The starting design is a helical minibinder of 75 residues that rests its first and third helices against strands and loops of a PilZ domain-containing protein from Gammaproteobacteria. All structures and binding effects described here are computer predictions, not measurements.

Target sequence: MRQHDRIAFRSMFRIRVHDAASGALIGYAADVSESGLKLRCDVLLEVDSLLDLRLRMRDREDRMRVAEVKMRCVWARENAQTGQYEAGLKLELPSVTFNELMNELRAGRRTPAPG

Starting binder: HSELEQALQQALLDLQELLNDMLHDLQDSVQEIMNDPEFKRAFSKGERAKFKEAYEAMRRAFKRAIAAVKRARAQ

Predicted structure:
């Protein structure tokens, strides 16, 4: 499995991360896995803080996909090269809409399959 | 005036989102370049510093543009 294929599919699916209560854009997801995501943003998050987030992604068919998640900040760091902050976020609770979003990302990584 | 104002507000919101997306893509690209070993091998320390200064200036310009759009939406 090539590293380039993963990067290409992830860059096709821009995932905006919003605070669920205020709707404010917090940042963008850099990596997404079954259990969480890496956030790039302009705020240094506190480790162990809980966040209620709304993830928004437009798929290839221009349909807006929305995931509602509660995530815990597991780690946070400054990226001096870009001036951003990064945080590792892990699902605190299962999320059906997050699983659906992950399935869309996985489908986008594979060569188009008939079914 | 009201319908035109609503159209303007939507255009400004769309612009804000576009600017945020562009800045995001720039930041990702710059990080990939700066972490590539070929960057350090192919360019001198001075050239790499100039690249970073240009990036930081561009990032500040994007942030100023986003702030201006937010102010325009608020009036």
């Amino acid at each position: 499995m090539r590293q380039h294929d993963r990067i290409a599919f992830r860059s096709m699916f821009r995932i905006r991360v919003h605070d669920a209560a205020s709707g404010a854009l917090i940042g963008y997801a850099a990596d997404v896995s079954e259990s969480g995501l890496k956030l790039r943003c302009d705020v240094l998050l506190e480790v162990d803080s809980l966040l209620d987030l709304r993830l928004r992604m437009r798929d290839r068919e221009d349909r807006m996909r929305v995931a509602e998640v509660k995530m815990r900040c597991v780690w946070a760091r400054e990226n001096a090269q870009t001036g951003q902050y990064e945080a590792g976020l892990k699902l605190e609770l299962p999320s059906v809409t997050f699983n659906e979003l992950m399935n869309e990302l996985r489908a986008g990584r594979r060569t188009p399959a008939p079914g | 005036h009201s319908e035109l104002e609503q159209a303007l507000q939507q255009a400004l919101l769309d612009l804000q989102e576009l600017l945020n997306d562009m800045l995001h893509d720039l930041q990702d690209s710059v990080q990939e370049i700066m972490n590539d070993p070929e960057f350090k091998r192919a360019f001198s320390k001075g050239e790499r510093a100039k690249f970073k200064e240009a990036y930081e200036a561009m990032r500040r310009a994007f942030k100023r543009a986003i702030a201006a759009v937010k102010r325009a939406r608020a009036q």

Helix 1 of the binder runs past the target's Arg14, Arg16, Tyr28 and Arg40. Helix 3 meets the target's Asp42 and its loop from Ala80 to Gly83. Each mutant is made from the current lead, which at first is the starting design, and compared with it.

## Mutant 1

The binder's Glu17 forms a salt bridge with target Arg16, while its Asp21 pairs with Arg14 and Arg16 and hydrogen-bonds to Tyr28. Is predicted binding worse or better with Glu17Trp + Asp21Trp?

Far worse, and the binder can no longer be placed reliably. Bulky, uncharged rings probably cannot replace acids beside these arginines, though either mutation could be responsible.

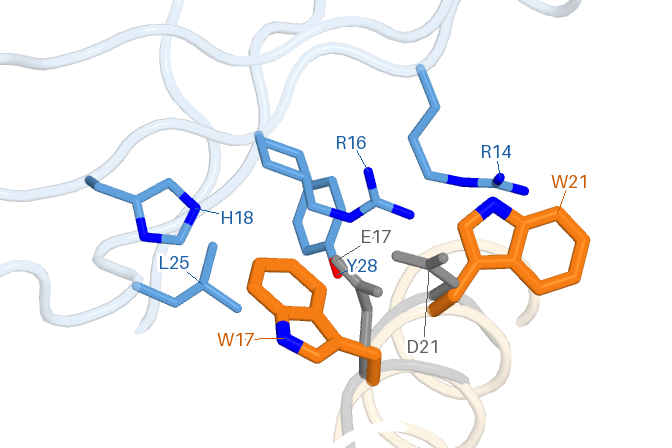
Glu17Trp + Asp21Trp overlaid on the earlier pose, with old side chains gray, new ones orange, and target residues, including Arg14, Arg16 and Tyr28, blue. Throughout, dashed lines are the polar contacts of just the one model drawn; only those that persist from model to model count as bonds in the text.

## Mutant 2

On helix 3, Tyr55 lies against target Thr82 and hydrogen-bonds to its backbone. Can you tell whether Tyr55Asn improves predicted affinity?

No, it drops sharply, and no dependable pose emerges. Asparagine can form hydrogen bonds too, but is probably too short to reach the loop.

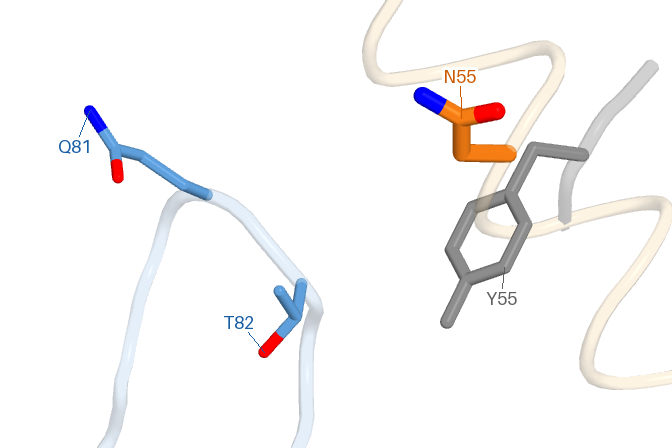
Tyr55Asn beside target Gln81 and Thr82.

## Mutant 3

The binder's Asp28 forms a salt bridge with target Arg40. If we introduce Asp28Glu, should we expect an improvement?

Yes, better binding is expected, and this becomes the current lead. Glu28 keeps the bridge and also rests against Arg40, although binder Gln31 loses touch with target Thr82. The extra methylene seems to let the same charge fit more snugly.

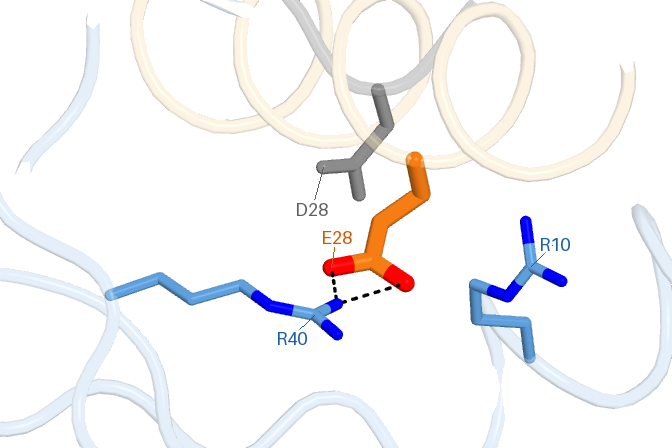
Asp28Glu with target Arg10 and Arg40.

## Mutant 4

Binder Asp21 engages the target's Arg14, Arg16 and Tyr28, and binder Gln27 leans on Gln84. Does Asp21Leu + Gln27Tyr make modelled binding worse or better?

Much worse, leaving the binding position uncertain. Removing an acid from beside the arginines is a plausible cause, but the tyrosine may contribute.

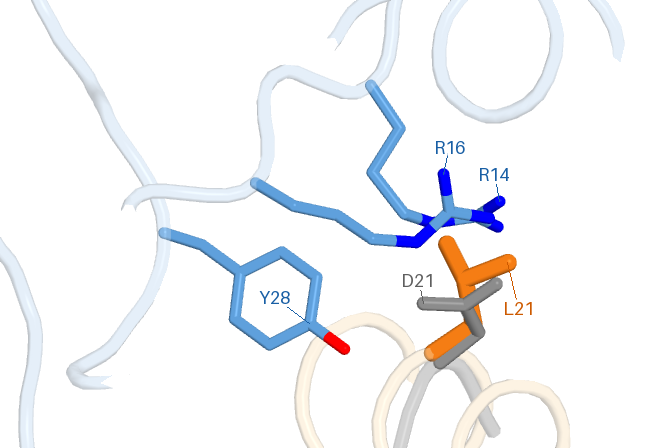
Asp21Leu overlaid on the earlier pose, near target Arg14, Arg16 and Tyr28.

## Mutant 5

The binder's Arg59 pairs with target Asp42, hydrogen-bonds to the backbone of Thr82 and Gly83, and lies against Gly83. Would you say Arg59Lys improves computed affinity?

No, it falls. Of those contacts, lysine keeps only the bond to Thr82, though binder Gln27 gains a hydrogen bond to target Gln84. Arginine's broad guanidinium group can apparently span partners that a lone amine cannot.

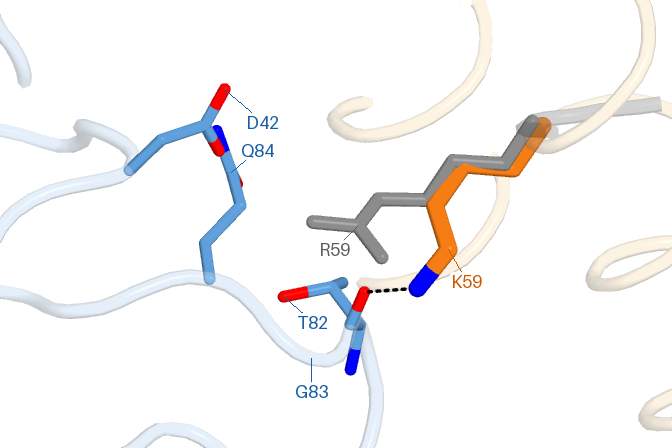
Arg59Lys among target Asp42, Thr82, Gly83 and Gln84.

## Mutant 6

Binder Gln31 hydrogen-bonds to target Asn79, while Glu56 on helix 3 has no lasting partner. Should we expect a gain from Gln31Asp + Glu56Met?

Yes, predicted binding improves, and both mutations join the current lead. Asp31 keeps the bond to Asn79, bridges to target Arg40 and touches Thr82, as does Met56. These gains presumably outweigh Asp31's closeness to the negative target Glu86 and a lost hydrogen bond from binder Asn35 to Gln81. Neither mutation can be credited alone.

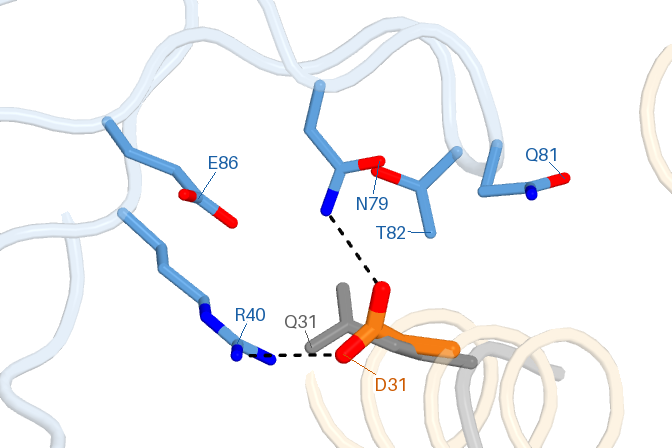
Gln31Asp with target Arg40, Asn79, Thr82 and Glu86.

## Mutant 7

The binder's Gln27 sits against target Gln84. Is predicted binding weaker or stronger with Gln27Arg?

Far weaker. Arg27 stays against Gln84 and gains a salt bridge to target Asp42, but binder Met56 loses Thr82 and binder Arg59 loses Gly83. Since the binder's Arg59 and Lys63 already pair with Asp42, another positive side chain may crowd helix 3.

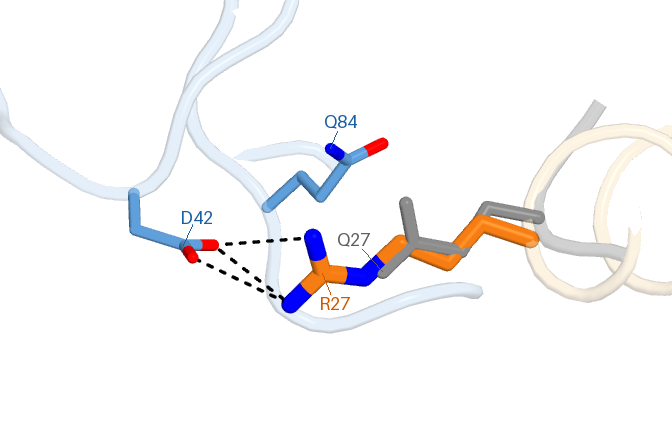
Gln27Arg beside target Asp42 and Gln84.

## Mutant 8

Binder Asp21 holds the target's Arg14, Arg16 and Tyr28, while binder Asp31 meets Arg40, Asn79 and Thr82. Can you tell whether Asp21Phe + Asp31Asn raises modelled affinity?

No, it falls steeply. Phe21 merely rests on Arg14, and Asn31 keeps Asn79 and Thr82 without the Arg40 bridge. Binder Glu17 also loses a bridge to target Arg56, and binder Asn20 its bond to Tyr28. Lost charge pairing is the likely cause, though each mutation's share is unknown.

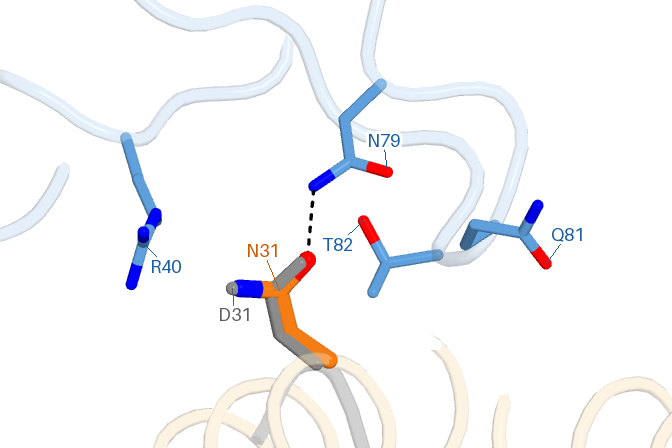
Asp31Asn with target Arg40, Asn79, Gln81 and Thr82.

## Mutant 9

Binder Gln27 offers a polar amide next to target Gln84. If we introduce the hydrophobic Gln27Leu, should the binder improve?

No, expect a decline. Leucine still touches Gln84, but the binder's Met56 and Arg59 lose contacts with target Thr82 and Gly83. Position 27 may influence how helix 3 settles on that loop.

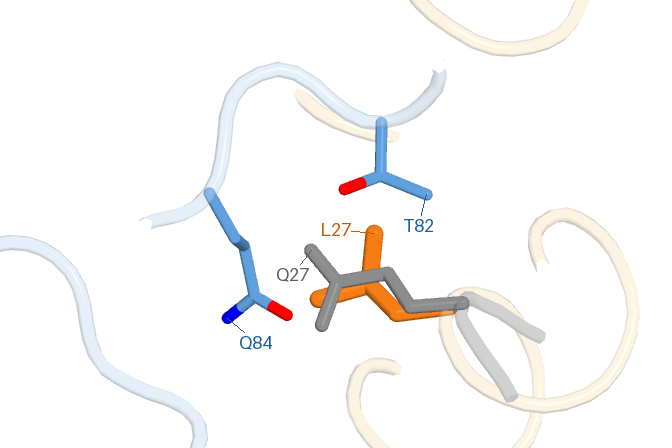
Gln27Leu near target Thr82 and Gln84.

## Mutant 10

The binder's Ser29 only grazes target Ile7. Is computed binding worse or better with Ser29Lys?

Neither; it is about the same, and the mutation is not kept. Lys29 finds no stable partner, and binder His24 loses contact with target Arg14. Position 29 seems to lie outside the working interface.

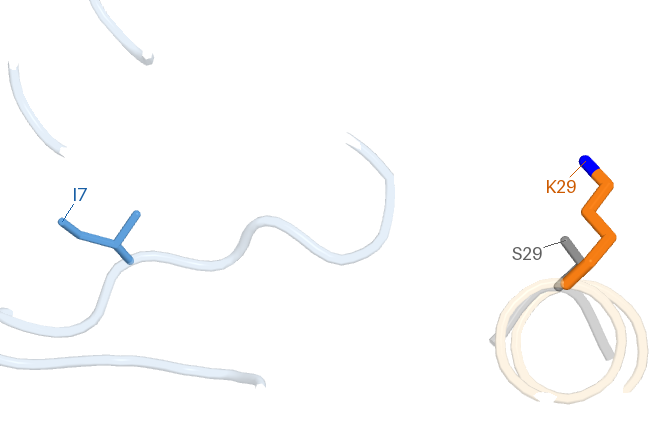
Ser29Lys near target Ile7.

## Mutant 11

Binder Asp25 forms a salt bridge with target Arg14, while its neighbor Leu26 makes no persistent target contact. Do you think Asp25Val + Leu26Glu improves predicted affinity?

No, it drops greatly, and the pose becomes unreliable. Valine cannot form the bridge, and a charge at position 26 may disturb packing between the binder's own helices. Either could explain the result.

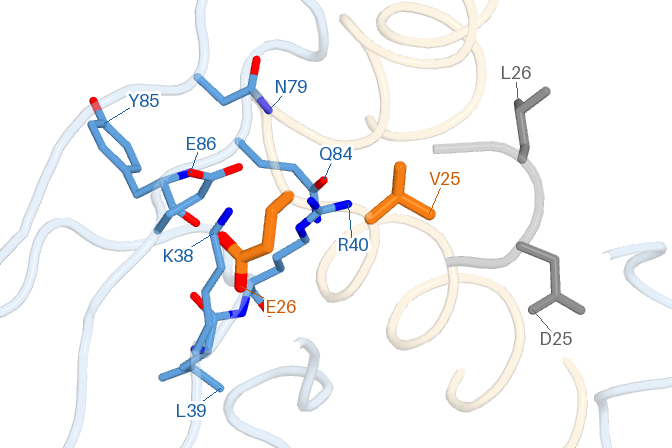
Asp25Val + Leu26Glu overlaid on the earlier pose, with target residues including Arg40, Asn79, Gln84 and Glu86.

## Mutant 12

Binder Asn20 touches target Leu25 and shares a backbone hydrogen bond with Tyr28, while binder Gln27 touches Gln84. Should we expect Asn20Glu + Gln27Leu to help?

No, expect no meaningful change, so the current lead stays. Those contacts survive and Glu20 gains a bridge to target Arg16. However, binder Glu17 loses its own Arg16 bridge, and binder Lys52 and Met56 lose packing against the loop. Since Gln27Leu alone is harmful, the glutamate appears to offset it.

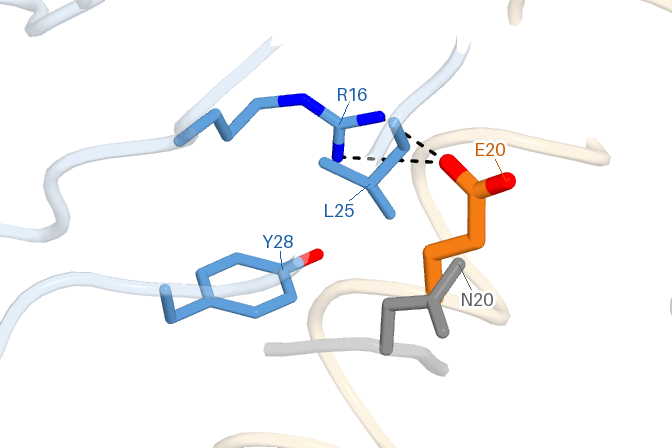
Asn20Glu with target Arg16, Leu25 and Tyr28.

## Mutant 13

The binder's His24 nestles against target Arg14 and Tyr28. Does modelled binding get worse or better with His24Ile?

Much worse. Isoleucine touches the same residues, but binder Asn20 loses its bond to Tyr28, Asp21 loses its packing against Arg14, and Glu17 switches from target Arg56 to Arg58. A branched side chain in place of a flat ring probably unsettles this stretch of helix.

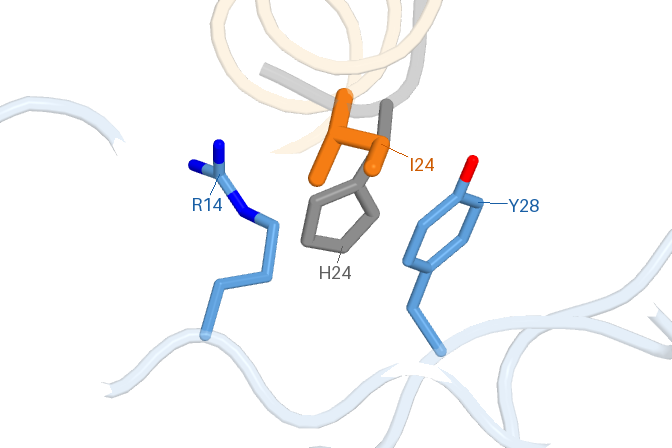
His24Ile beside target Arg14 and Tyr28.

## Mutant 14

Binder Glu32 has no consistent target contact in the current lead. Can you tell whether Glu32Gln improves computed affinity?

No, it holds roughly steady, and Glu32 stays. Glutamine finds no partner either, and binder His24 slips from target Arg14. This particular charge seems to matter little here.

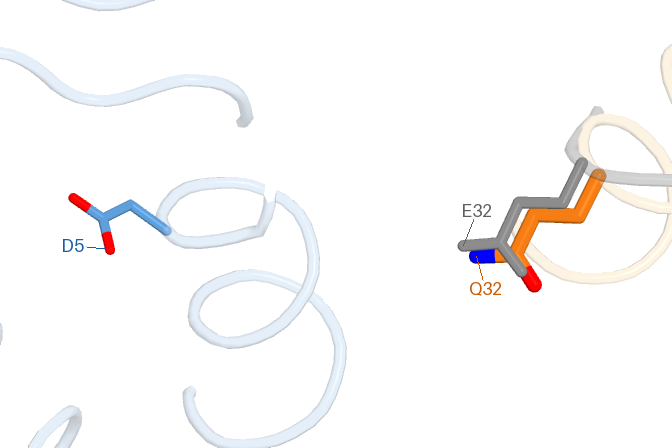
Glu32Gln with target Asp5.

## Mutant 15

Binder Gln27, resting on target Gln84, is unbranched and flexible, much like methionine. If we introduce Gln27Met, should we expect an improvement?

No, expect weaker binding. Met27 keeps the Gln84 contact, but binder Met56 leaves target Thr82. Binder Asp31 is also no longer close to the like-charged target Glu86, which evidently does not compensate. Glutamine's polar tip may matter as well as its shape.

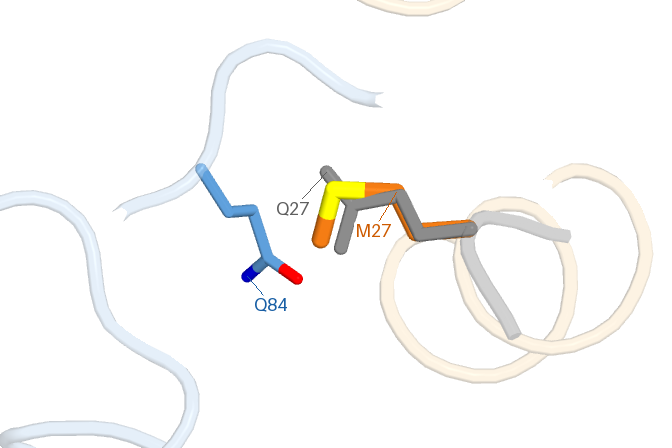
Gln27Met beside target Gln84.

## Mutant 16

The binder's Tyr55 holds target Thr82, and its Arg59 reaches Asp42, Thr82 and Gly83. Is predicted binding worse or better with Tyr55Met + Arg59Lys?

Far worse. Met55 makes no lasting contact and Lys59 retains only the backbone bond to Thr82, although binder Gln27 gains a bond to Gln84. Arg59Lys alone costs less on an earlier lead, suggesting that losing the tyrosine adds to the damage.

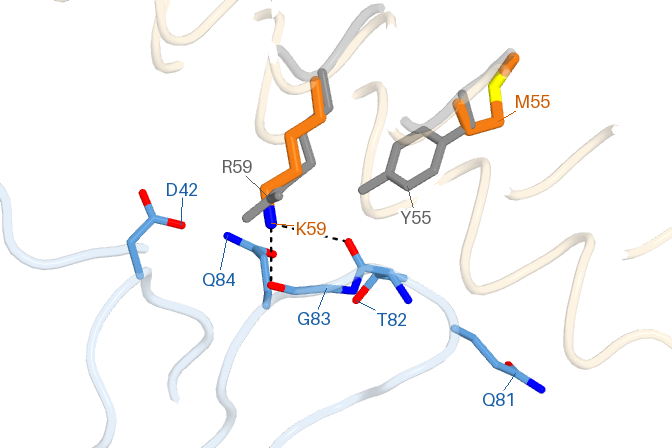
Tyr55Met + Arg59Lys with target Asp42 and Gln81 through Gln84.

## Mutant 17

Binder Asn20 contacts target Leu25 and Tyr28. Would you say Asn20Lys raises modelled affinity?

No, it drops a long way. Lysine keeps the same contacts, so they do not explain the result. Repulsion from the nearby target Arg16 is a reasonable guess.

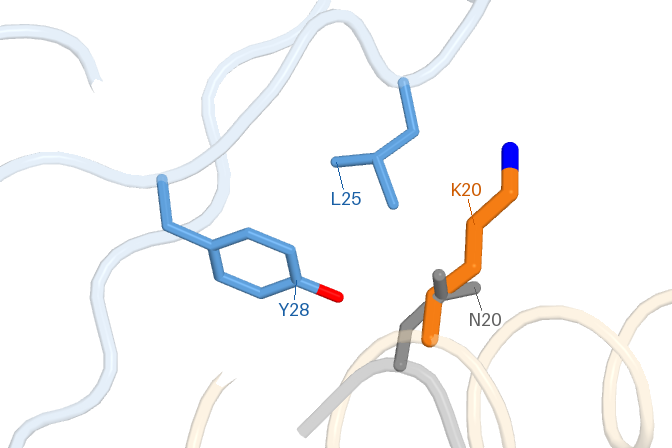
Asn20Lys near target Leu25 and Tyr28.

## Mutant 18

The current lead still has the neutral Asn20 against target Leu25 and Tyr28. Should we expect a gain from Asn20Glu on its own?

Yes, improvement is expected, and this becomes the current lead. Glu20 preserves those contacts and adds a salt bridge to target Arg16. A preference for negative charge here would also explain the lysine result and the offsetting of Gln27Leu.

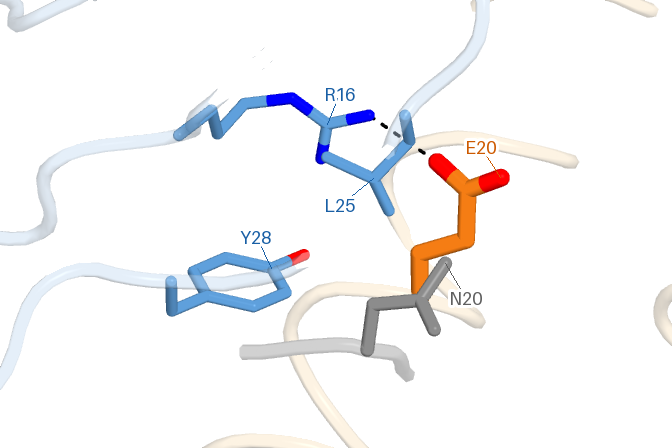
Asn20Glu beside target Arg16, Leu25 and Tyr28.

## Mutant 19

With Glu20 in place, binder Gln27 still lies against target Gln84. Is computed binding worse or better with Gln27Arg in this setting?

Worse. Arg27 again touches Gln84 and bridges to target Asp42, but binder Lys52 and Arg59 lose their packing against Gln81 and Gly83, respectively. The new bridge seems to come at the expense of helix 3's fit.

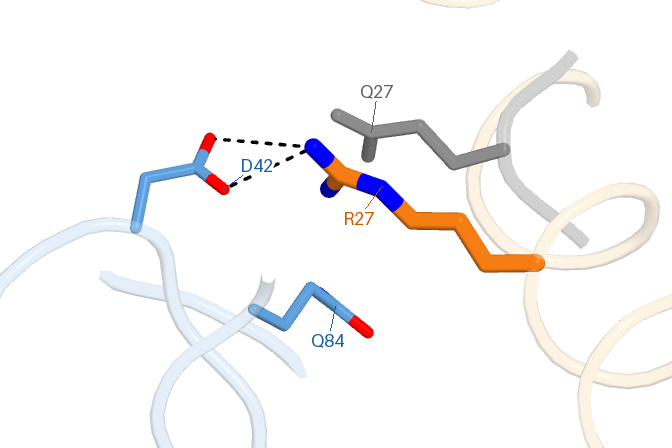
Gln27Arg with target Asp42 and Gln84.

## The resulting design

The best design overall is mutant 18, which carries Asn20Glu + Asp28Glu + Gln31Asp + Glu56Met. It is predicted to bind far better than the starting design, with a confidently modelled interface.

Final binder: HSELEQALQQALLDLQELLEDMLHDLQESVDEIMNDPEFKRAFSKGERAKFKEAYMAMRRAFKRAIAAVKRARAQ

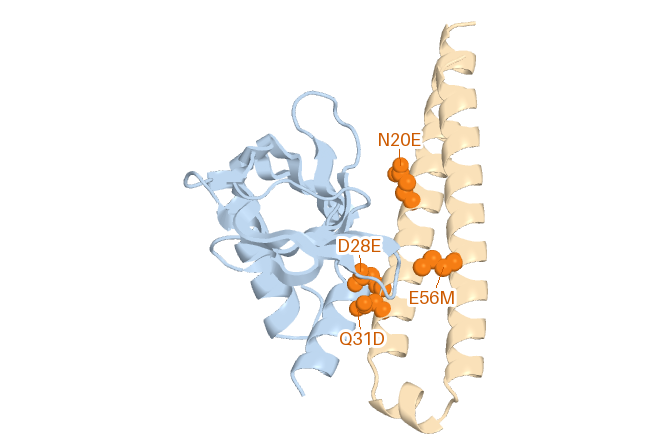
The whole final complex, with the target pale blue, the binder pale orange, and side chains that differ from the start as orange spheres.

The predictions favor an acidic face on helix 1, matched to the target's arginines. In the final model, binder Glu17 pairs with Arg56, Glu20 with Arg16, Asp21 with Arg14 and Arg16, Asp25 with Arg14, and both Glu28 and Asp31 with Arg40. Single mutations support glutamate at positions 20 and 28, while the evidence for the others comes from paired mutations. Binder Glu32 also reaches target Arg10, though positions 29 and 32 each tolerate a change in an earlier lead.

Elsewhere, the predictions favor particular shapes: the binder's flat His24 against target Arg14 and Tyr28, its neutral, polar Gln27 beside Gln84, and its Tyr55 and Arg59 reaching the backbone of the Thr82 and Gly83 loop, with Arg59 also pairing with Asp42. They argue against hydrophobic replacements for the central acids, positive charge at binder positions 20 or 27, leucine or methionine at 27, and lysine as a stand-in for Arg59. Even a new salt bridge appears to be a poor trade if it loosens helix 3 from the target's loop.